# Shaping a minibinder against a Streptomyces STAS domain

The target is a STAS domain-containing protein from Streptomyces, shown here as what may be a single domain: MDDGGDDFSSEDARLPADVAVTVSHETPGTCVIEARGEFDLSTVAPLSDALAEAARTHSRVVLDASGIRFGDSSLLNLLLRVHRTTDLRIAAPGHQLRNLFAITGADTVLVVRDSVRSAEQD

The starting design is a 68-residue minibinder: MDDVEFFIRLFEFAIPKLARGGKDPERLRRYHRRMKRILKKLRESEDDPEKLRKYDREFVELLLEGMQ

This is the structural model for those sequences.
Amino acid sequence: MDDGGDDFSSEDARLPADVAVTVSHETPGTCVIEARGEFDLSTVAPLSDALAEAARTHSRVVLDASGIRFGDSSLLNLLLRVHRTTDLRIAAPGHQLRNLFAITGADTVLVVRDSVRSAEQD
Amino acid sequence: MDDVEFFIRLFEFAIPKLARGGKDPERLRRYHRRMKRILKKLRESEDDPEKLRKYDREFVELLLEGMQ
């Protein structure tokens, strides 16, 4: 008589073809995560998982945001949450994301750098 | 239900910044009405992830339009 039946939809969980999250490279103290595409409620979970895993194994996490074409409030919320518990650096965000940070004031909280290289340093 | 509440807080935070633009009162009123409409839809869509995604995207796009 067991249950477990009311889970989430069992639909195909594939991300849109142009959305990707990968570990770009690692050093003993820093993990660089690359994200590409548009990030919203339906696509943000793999990025959340990658950032959480990187934060468990490294003291600094760099998000290479150069491939993020669009982020909405769910992405912003994720970044702010990770920032609270991790040395998170946002590298090379595009125009849309920079503007979202500015209008919401997130750029006064998040650590934003012009490049991955500069985000990996102090 | 943290995402919807977060969206609402972003809306409330952004309105004063946009109001300081102060260029055309009629445009600001139309903009404000559109923002309120999207917020209402976000509240009504708490149980529909697809609609939440749609209206959150519309919300962000409207915020960025207001930076004009």

On the target, the site spans helical residues S73, S74, L76, N77, Q96, N99, L100 and A102 to T104, and loop residues E38, D40 to S42, F70 to D72 and G105. The binder faces it mainly with helices 1 and 3.

All structures and binding effects here come from computation, not experiment. Each variant is built from and compared with the reference, the best design so far.

## F6M

Problem: What happens when F6, in binder helix 1, becomes methionine?

Solution: Predicted binding is weaker. The ring of F6 rests against target S73, L76, N77 and L80, whereas the methionine variant cannot be placed reliably. A flexible chain may fill that space less well in this background. The starting design remains the reference.

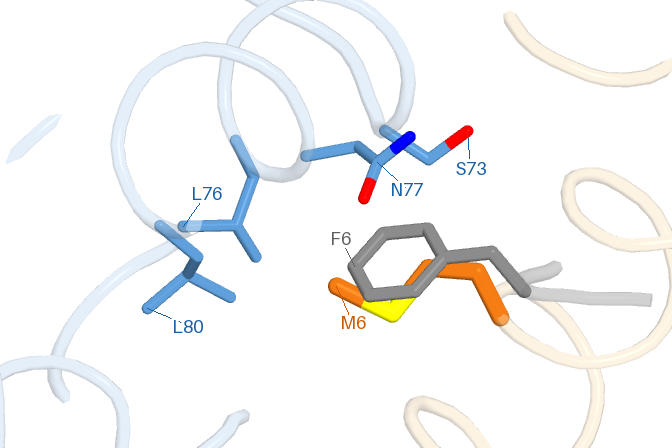
F6M beside target S73, L76, N77 and L80, with the old side chain gray, the new one orange and target residues blue. Only one of the repeated predictions is pictured each time, with dashes for its possible hydrogen bonds; the text follows the consensus of the predictions, so the two can differ.

## F6L, L10F and F13L

Problem: How does exchanging phenylalanines and leucine along helix 1 affect binding?

Solution: The variant comes out behind in the prediction and is dropped. Besides the F6 contacts, the reference has L10 against target L76 and T104, and F13 against T104 and G105. The variant's position is uncertain. All three sites stay hydrophobic, suggesting that shape matters, but no single change can be blamed.

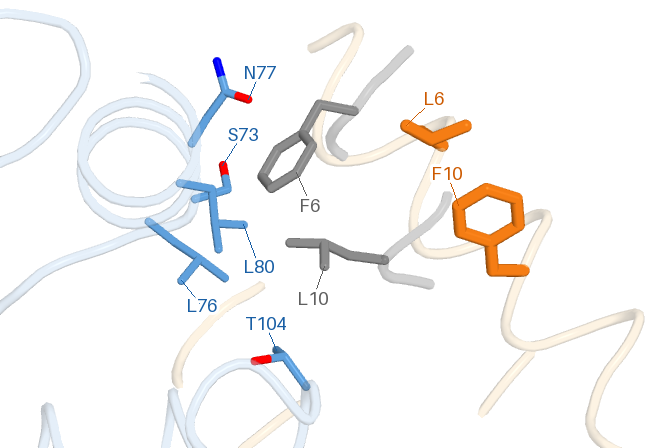
F6L and L10F near target S73, L76, N77, L80 and T104.

## D56A and M67Q

Problem: What follows from putting alanine at 56 and glutamine at 67, both in helix 3?

Solution: The pair is computed to be unfavorable and is discarded. Binder D56 hydrogen-bonds to target S73, including its backbone, while M67 lies against N99 and I103. No dependable arrangement emerges for the variant. Alanine removes a like charge near target D72 but cannot make those side-chain hydrogen bonds, and glutamine is more polar than methionine. Either change could be costly.

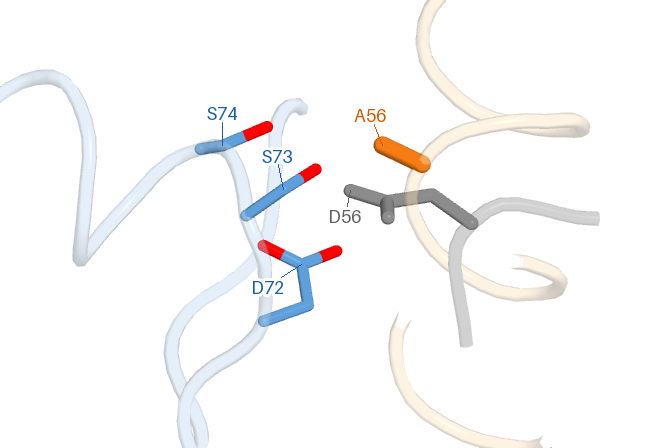
D56A beside target D72, S73 and S74.

## M1P and R53K

Problem: How does the binder fare with an N-terminal proline and lysine at 53 in helix 3?

Solution: It is predicted to bind more tightly and becomes the reference. R53 lies against target D40 and S42. K53 stays against D40, where a positive charge is well suited, and hydrogen-bonds to S42. P1 grazes target N77, whereas M1 has no lasting contact. The hydrogen bond may help, though the changes are not tested separately.

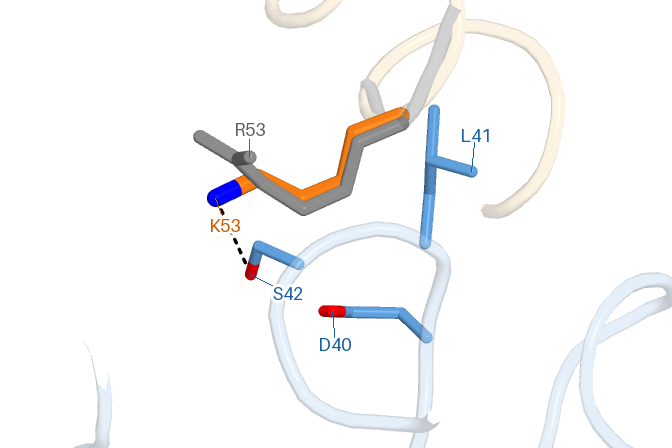
R53K near target D40, L41 and S42.

## M67N

Problem: Can asparagine stand in for methionine at the end of helix 3?

Solution: The variant is much less likely to bind, by the model, and M67 stays. Methionine reaches target N99 and I103, while the asparagine variant has no clear placement. A short polar amide probably covers the hydrophobic I103 poorly, which also fits the earlier variant with glutamine here.

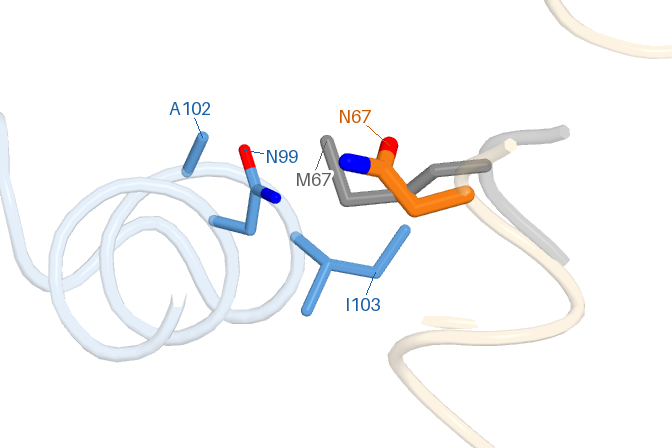
M67N near target N99, A102 and I103.

## L64F

Problem: What does an aromatic ring do at position 64 of helix 3?

Solution: Predicted binding is far weaker, so the reference is unchanged. L64 sits against target Q96, N99 and L100. With phenylalanine, the model cannot settle on a complex. Both residues are hydrophobic, so the likely problem is the ring's size and shape.

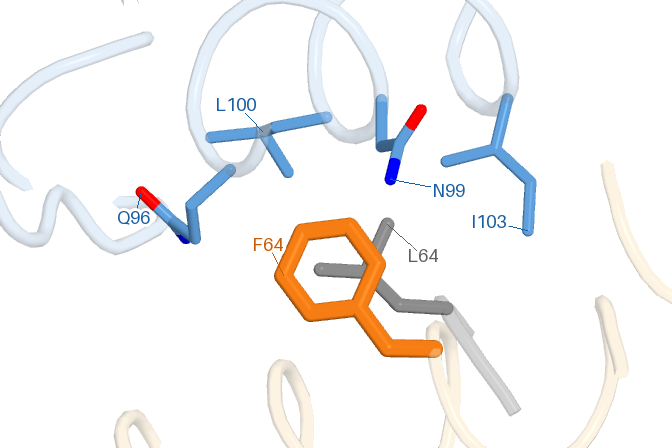
L64F among target Q96, N99, L100 and I103.

## F6Y, A14T and P49E

Problem: What comes of two hydroxyl-bearing changes in helix 1 and a glutamate in helix 3?

Solution: This variant falls behind in the prediction and is set aside. Y6 keeps target L76 and N77 but loses S73 and L80. T14 still touches I103 but lacks the backbone hydrogen bond that A14 makes to it. Binder L10 also loses L76, and K17 loses I103. Closer contact from position 49 to target L41, and from K53 to S42, apparently cannot offset a looser helix 1.

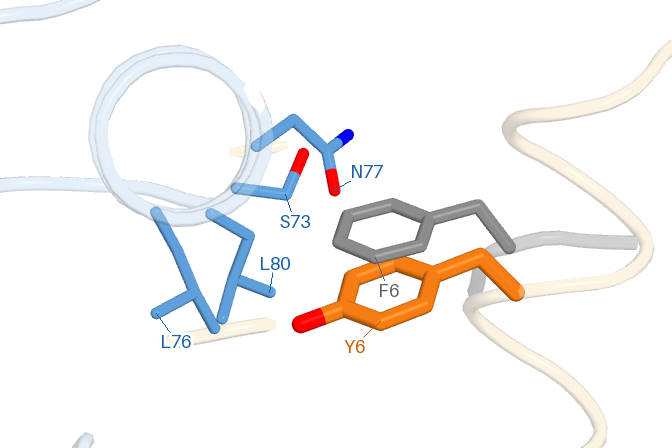
F6Y beside target S73, L76, N77 and L80.

## D2P, F6M and F13Y

Problem: What if methionine at 6 comes with proline at 2 and tyrosine at 13?

Solution: Predicted binding is stronger, and all three changes enter the reference. P2 meets target S73, where D2 has no stable contact. Y13 spans I103, T104 and G105, while F13 in the preceding reference reaches only T104. M6 keeps S73 and N77 but gives up L76 and L80. Since F6M alone is computed to be unfavorable in the starting design, its neighbors may be compensating, or its effect may depend on the background.

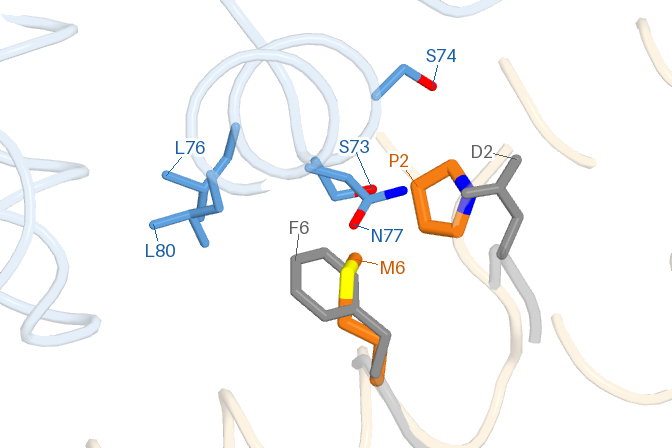
F6M and D2P near target S73, S74, L76, N77 and L80.

## V60H

Problem: How is histidine received at position 60, within helix 3?

Solution: The variant is predicted to bind much more weakly and is not kept. V60 nestles against target F70, D72 and L100, but no trustworthy complex is found with histidine. A larger, polar ring probably fits badly where a compact side chain meets two hydrophobic residues.

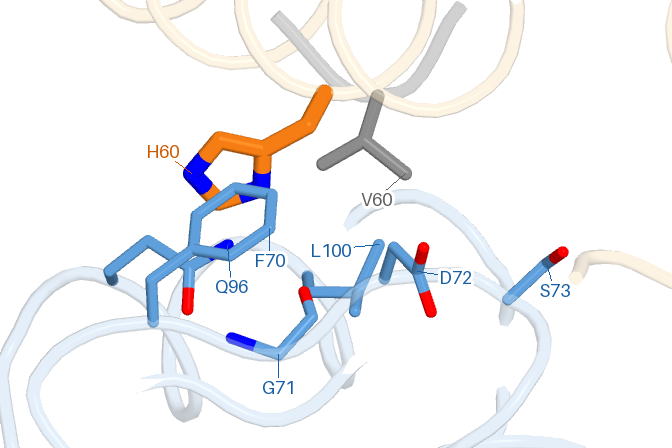
V60H laid onto the earlier design's pose, near target F70, G71, D72, S73, Q96 and L100.

## K17Y and R57H

Problem: What happens when rings replace basic residues in helices 1 and 3?

Solution: The variant lands far behind in the prediction, leaving the reference in place. K17 hydrogen-bonds to the backbone of target A102 and touches I103. R57 forms a salt bridge with E38 and lies along F70. The variant's placement is unresolved. Tyrosine lacks lysine's flexible amine, and histidine is shorter than arginine and mostly neutral, so either anchor could be lost.

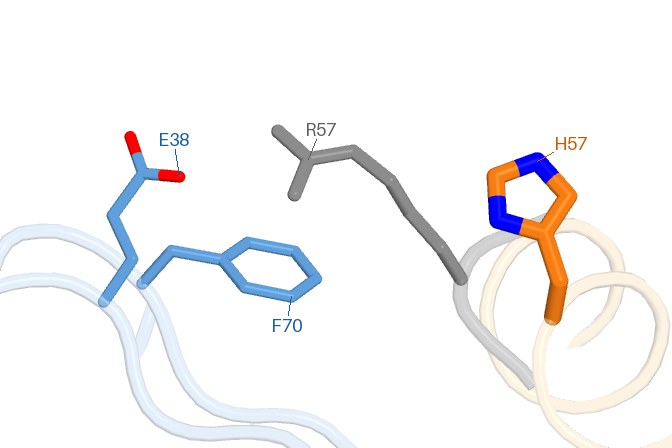
R57H beside target E38 and F70.

## D24S

Problem: Does serine in place of aspartate matter in the loop before helix 2?

Solution: The change is computed to be favorable and is carried forward. Neither residue touches the target consistently, so contacts do not explain the gain. An effect on the binder's loop or overall charge is possible.

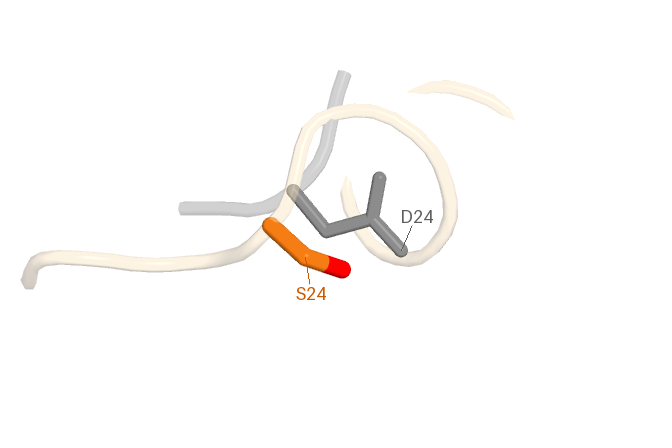
D24S, with no target residue close enough to draw.

## M6D, K17R and L63I

Problem: How do aspartate at 6 and arginine at 17, in helix 1, combine with isoleucine at 63 in helix 3?

Solution: By the model, binding becomes far less likely, and none is retained. In the reference, M6 meets target S73 and N77, K17 bonds to the A102 backbone, and both K17 and L63 touch I103. The variant finds no convincing position. A charge near hydrophobic L76 is one suspect, but the two conservative changes could also disturb the fit.

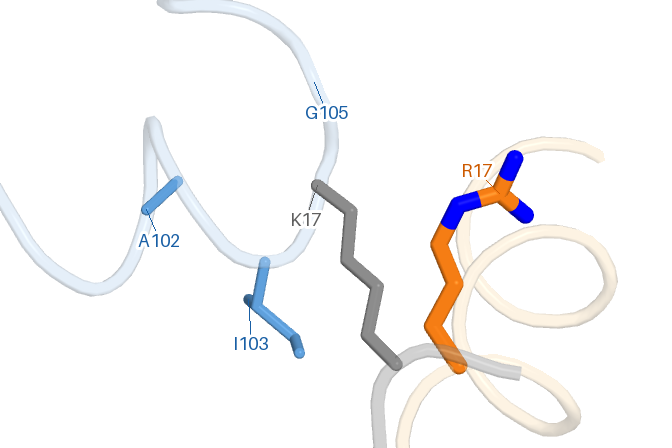
K17R laid onto the earlier design's pose, near target A102, I103 and G105.

## M6Y and V60L

Problem: What is the effect of larger side chains at 6 in helix 1 and 60 in helix 3?

Solution: Predicted binding weakens sharply, and the reference stands. M6 contacts target S73 and N77, and V60 contacts F70, D72 and L100, but the variant's contacts cannot be read with confidence. Together with V60H, this suggests little spare room at 60, although tyrosine at 6 may share the blame.

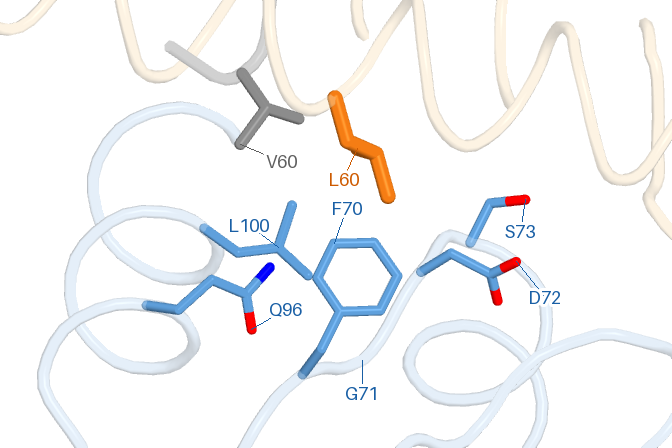
V60L near target F70, G71, D72, S73, Q96 and L100.

## L10I, E26G and E58Q

Problem: How does the design respond to isoleucine in helix 1 and the replacement of glutamates in helices 2 and 3?

Solution: It comes out ahead in the prediction and takes over as the reference. I10 touches target T104, just as L10 does. Positions 26 and 58 make no persistent target contact before or after. Elsewhere, binder M6 gains L76 while L64 loses L100. Slight repacking or reduced negative charge near an acidic target might help, but the cause is not isolated.

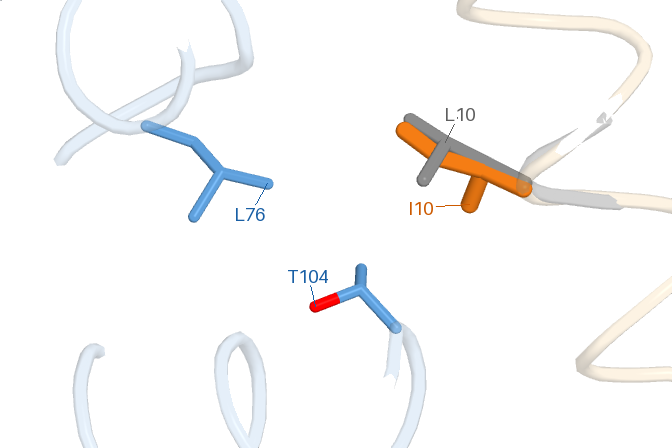
L10I beside target L76 and T104.

## Y13E and K17F

Problem: What do glutamate at 13 and phenylalanine at 17 do to helix 1?

Solution: The pair is computed to be strongly unfavorable and is left out. Y13 covers target I103, T104 and G105, and K17 hydrogen-bonds to the A102 backbone. The variant cannot be positioned with any certainty. Glutamate replaces a broad ring with a charge, and phenylalanine's side chain cannot donate that bond. Both are plausible costs.

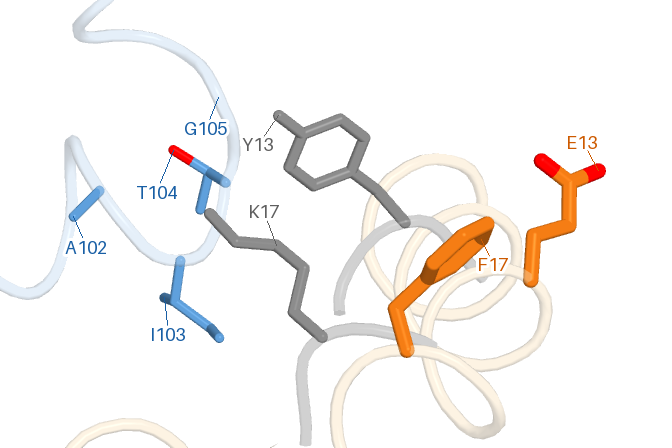
Y13E and K17F laid onto the earlier design's pose, near target A102, I103, T104 and G105.

## E5P

Problem: What does proline do near the start of helix 1?

Solution: Predicted binding is essentially unchanged, and the reference keeps E5. Neither residue engages the target steadily. Proline is often tolerated in a helix's first turn, which may explain the indifference.

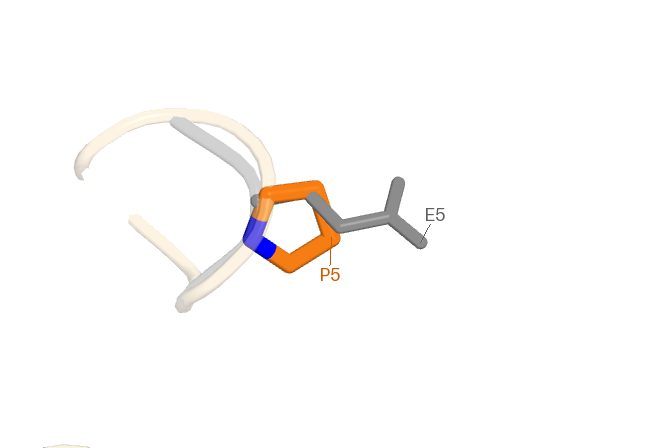
E5P, with no target residue near enough to show.

## Y31F

Problem: Does removing a hydroxyl group from helix 2 make a difference?

Solution: The variant is more likely to bind, by the model, and becomes the reference. Neither Y31 nor F31 makes regular contact with the target, so the interface offers no explanation. The effect may lie in the binder's own packing.

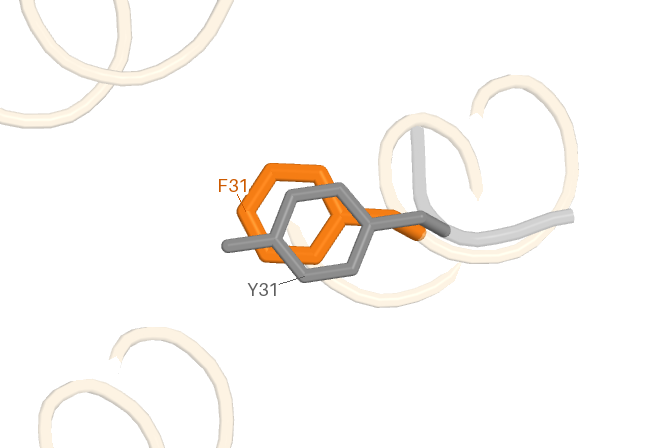
Y31F, with no target residue within drawing range.

## The final design

The Y31F variant is the best overall. It carries M1P, D2P, F6M, L10I, F13Y, D24S, E26G, Y31F, R53K and E58Q. Its predicted binding is far stronger than the starting design's, and its interface is modelled with confidence.

Final sequence: PPDVEMFIRIFEYAIPKLARGGKSPGRLRRFHRRMKRILKKLRESEDDPEKLKKYDRQFVELLLEGMQ

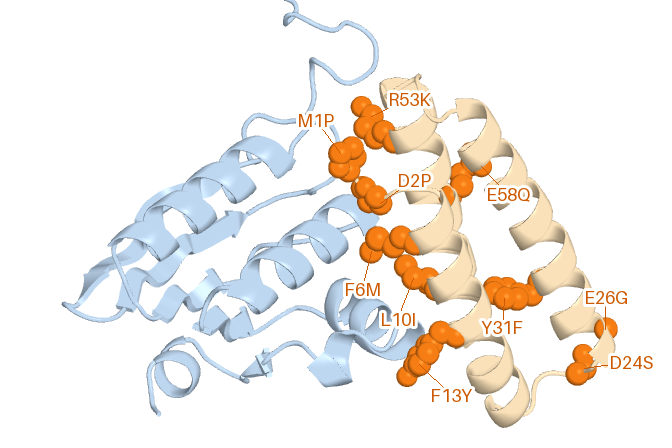
The final complex, with the target pale blue, the binder pale orange and side chains that differ from the start as orange spheres.

## What this target wants

On binder helix 3, the predictions favor compact valine at 60 against target F70 and L100, leucine at 64 beside Q96 and N99, and methionine at 67 over I103. Single changes give the clearest warnings here: avoid histidine at 60, phenylalanine at 64 and asparagine at 67.

The favored designs also keep polar anchors: binder K53 at target D40 and S42, D56 at S73, R57 at E38, and K17 at the A102 backbone. Preserving these looks prudent, though the evidence comes from combined changes.

Along helix 1, the predictions favor an aromatic residue at 13 over target I103 to G105, with nonpolar residues at 10, 14 and 18 against the same stretch. Near target S73 to N77, the final design uses P2, M6 and F7, with methionine at 6 favored only alongside other changes. Variants with an acidic residue at 6 or 13 fare poorly in the model, though neither change is tested alone. Finally, S24 and F31 are each computed to be favorable, so positions away from the interface deserve attention too.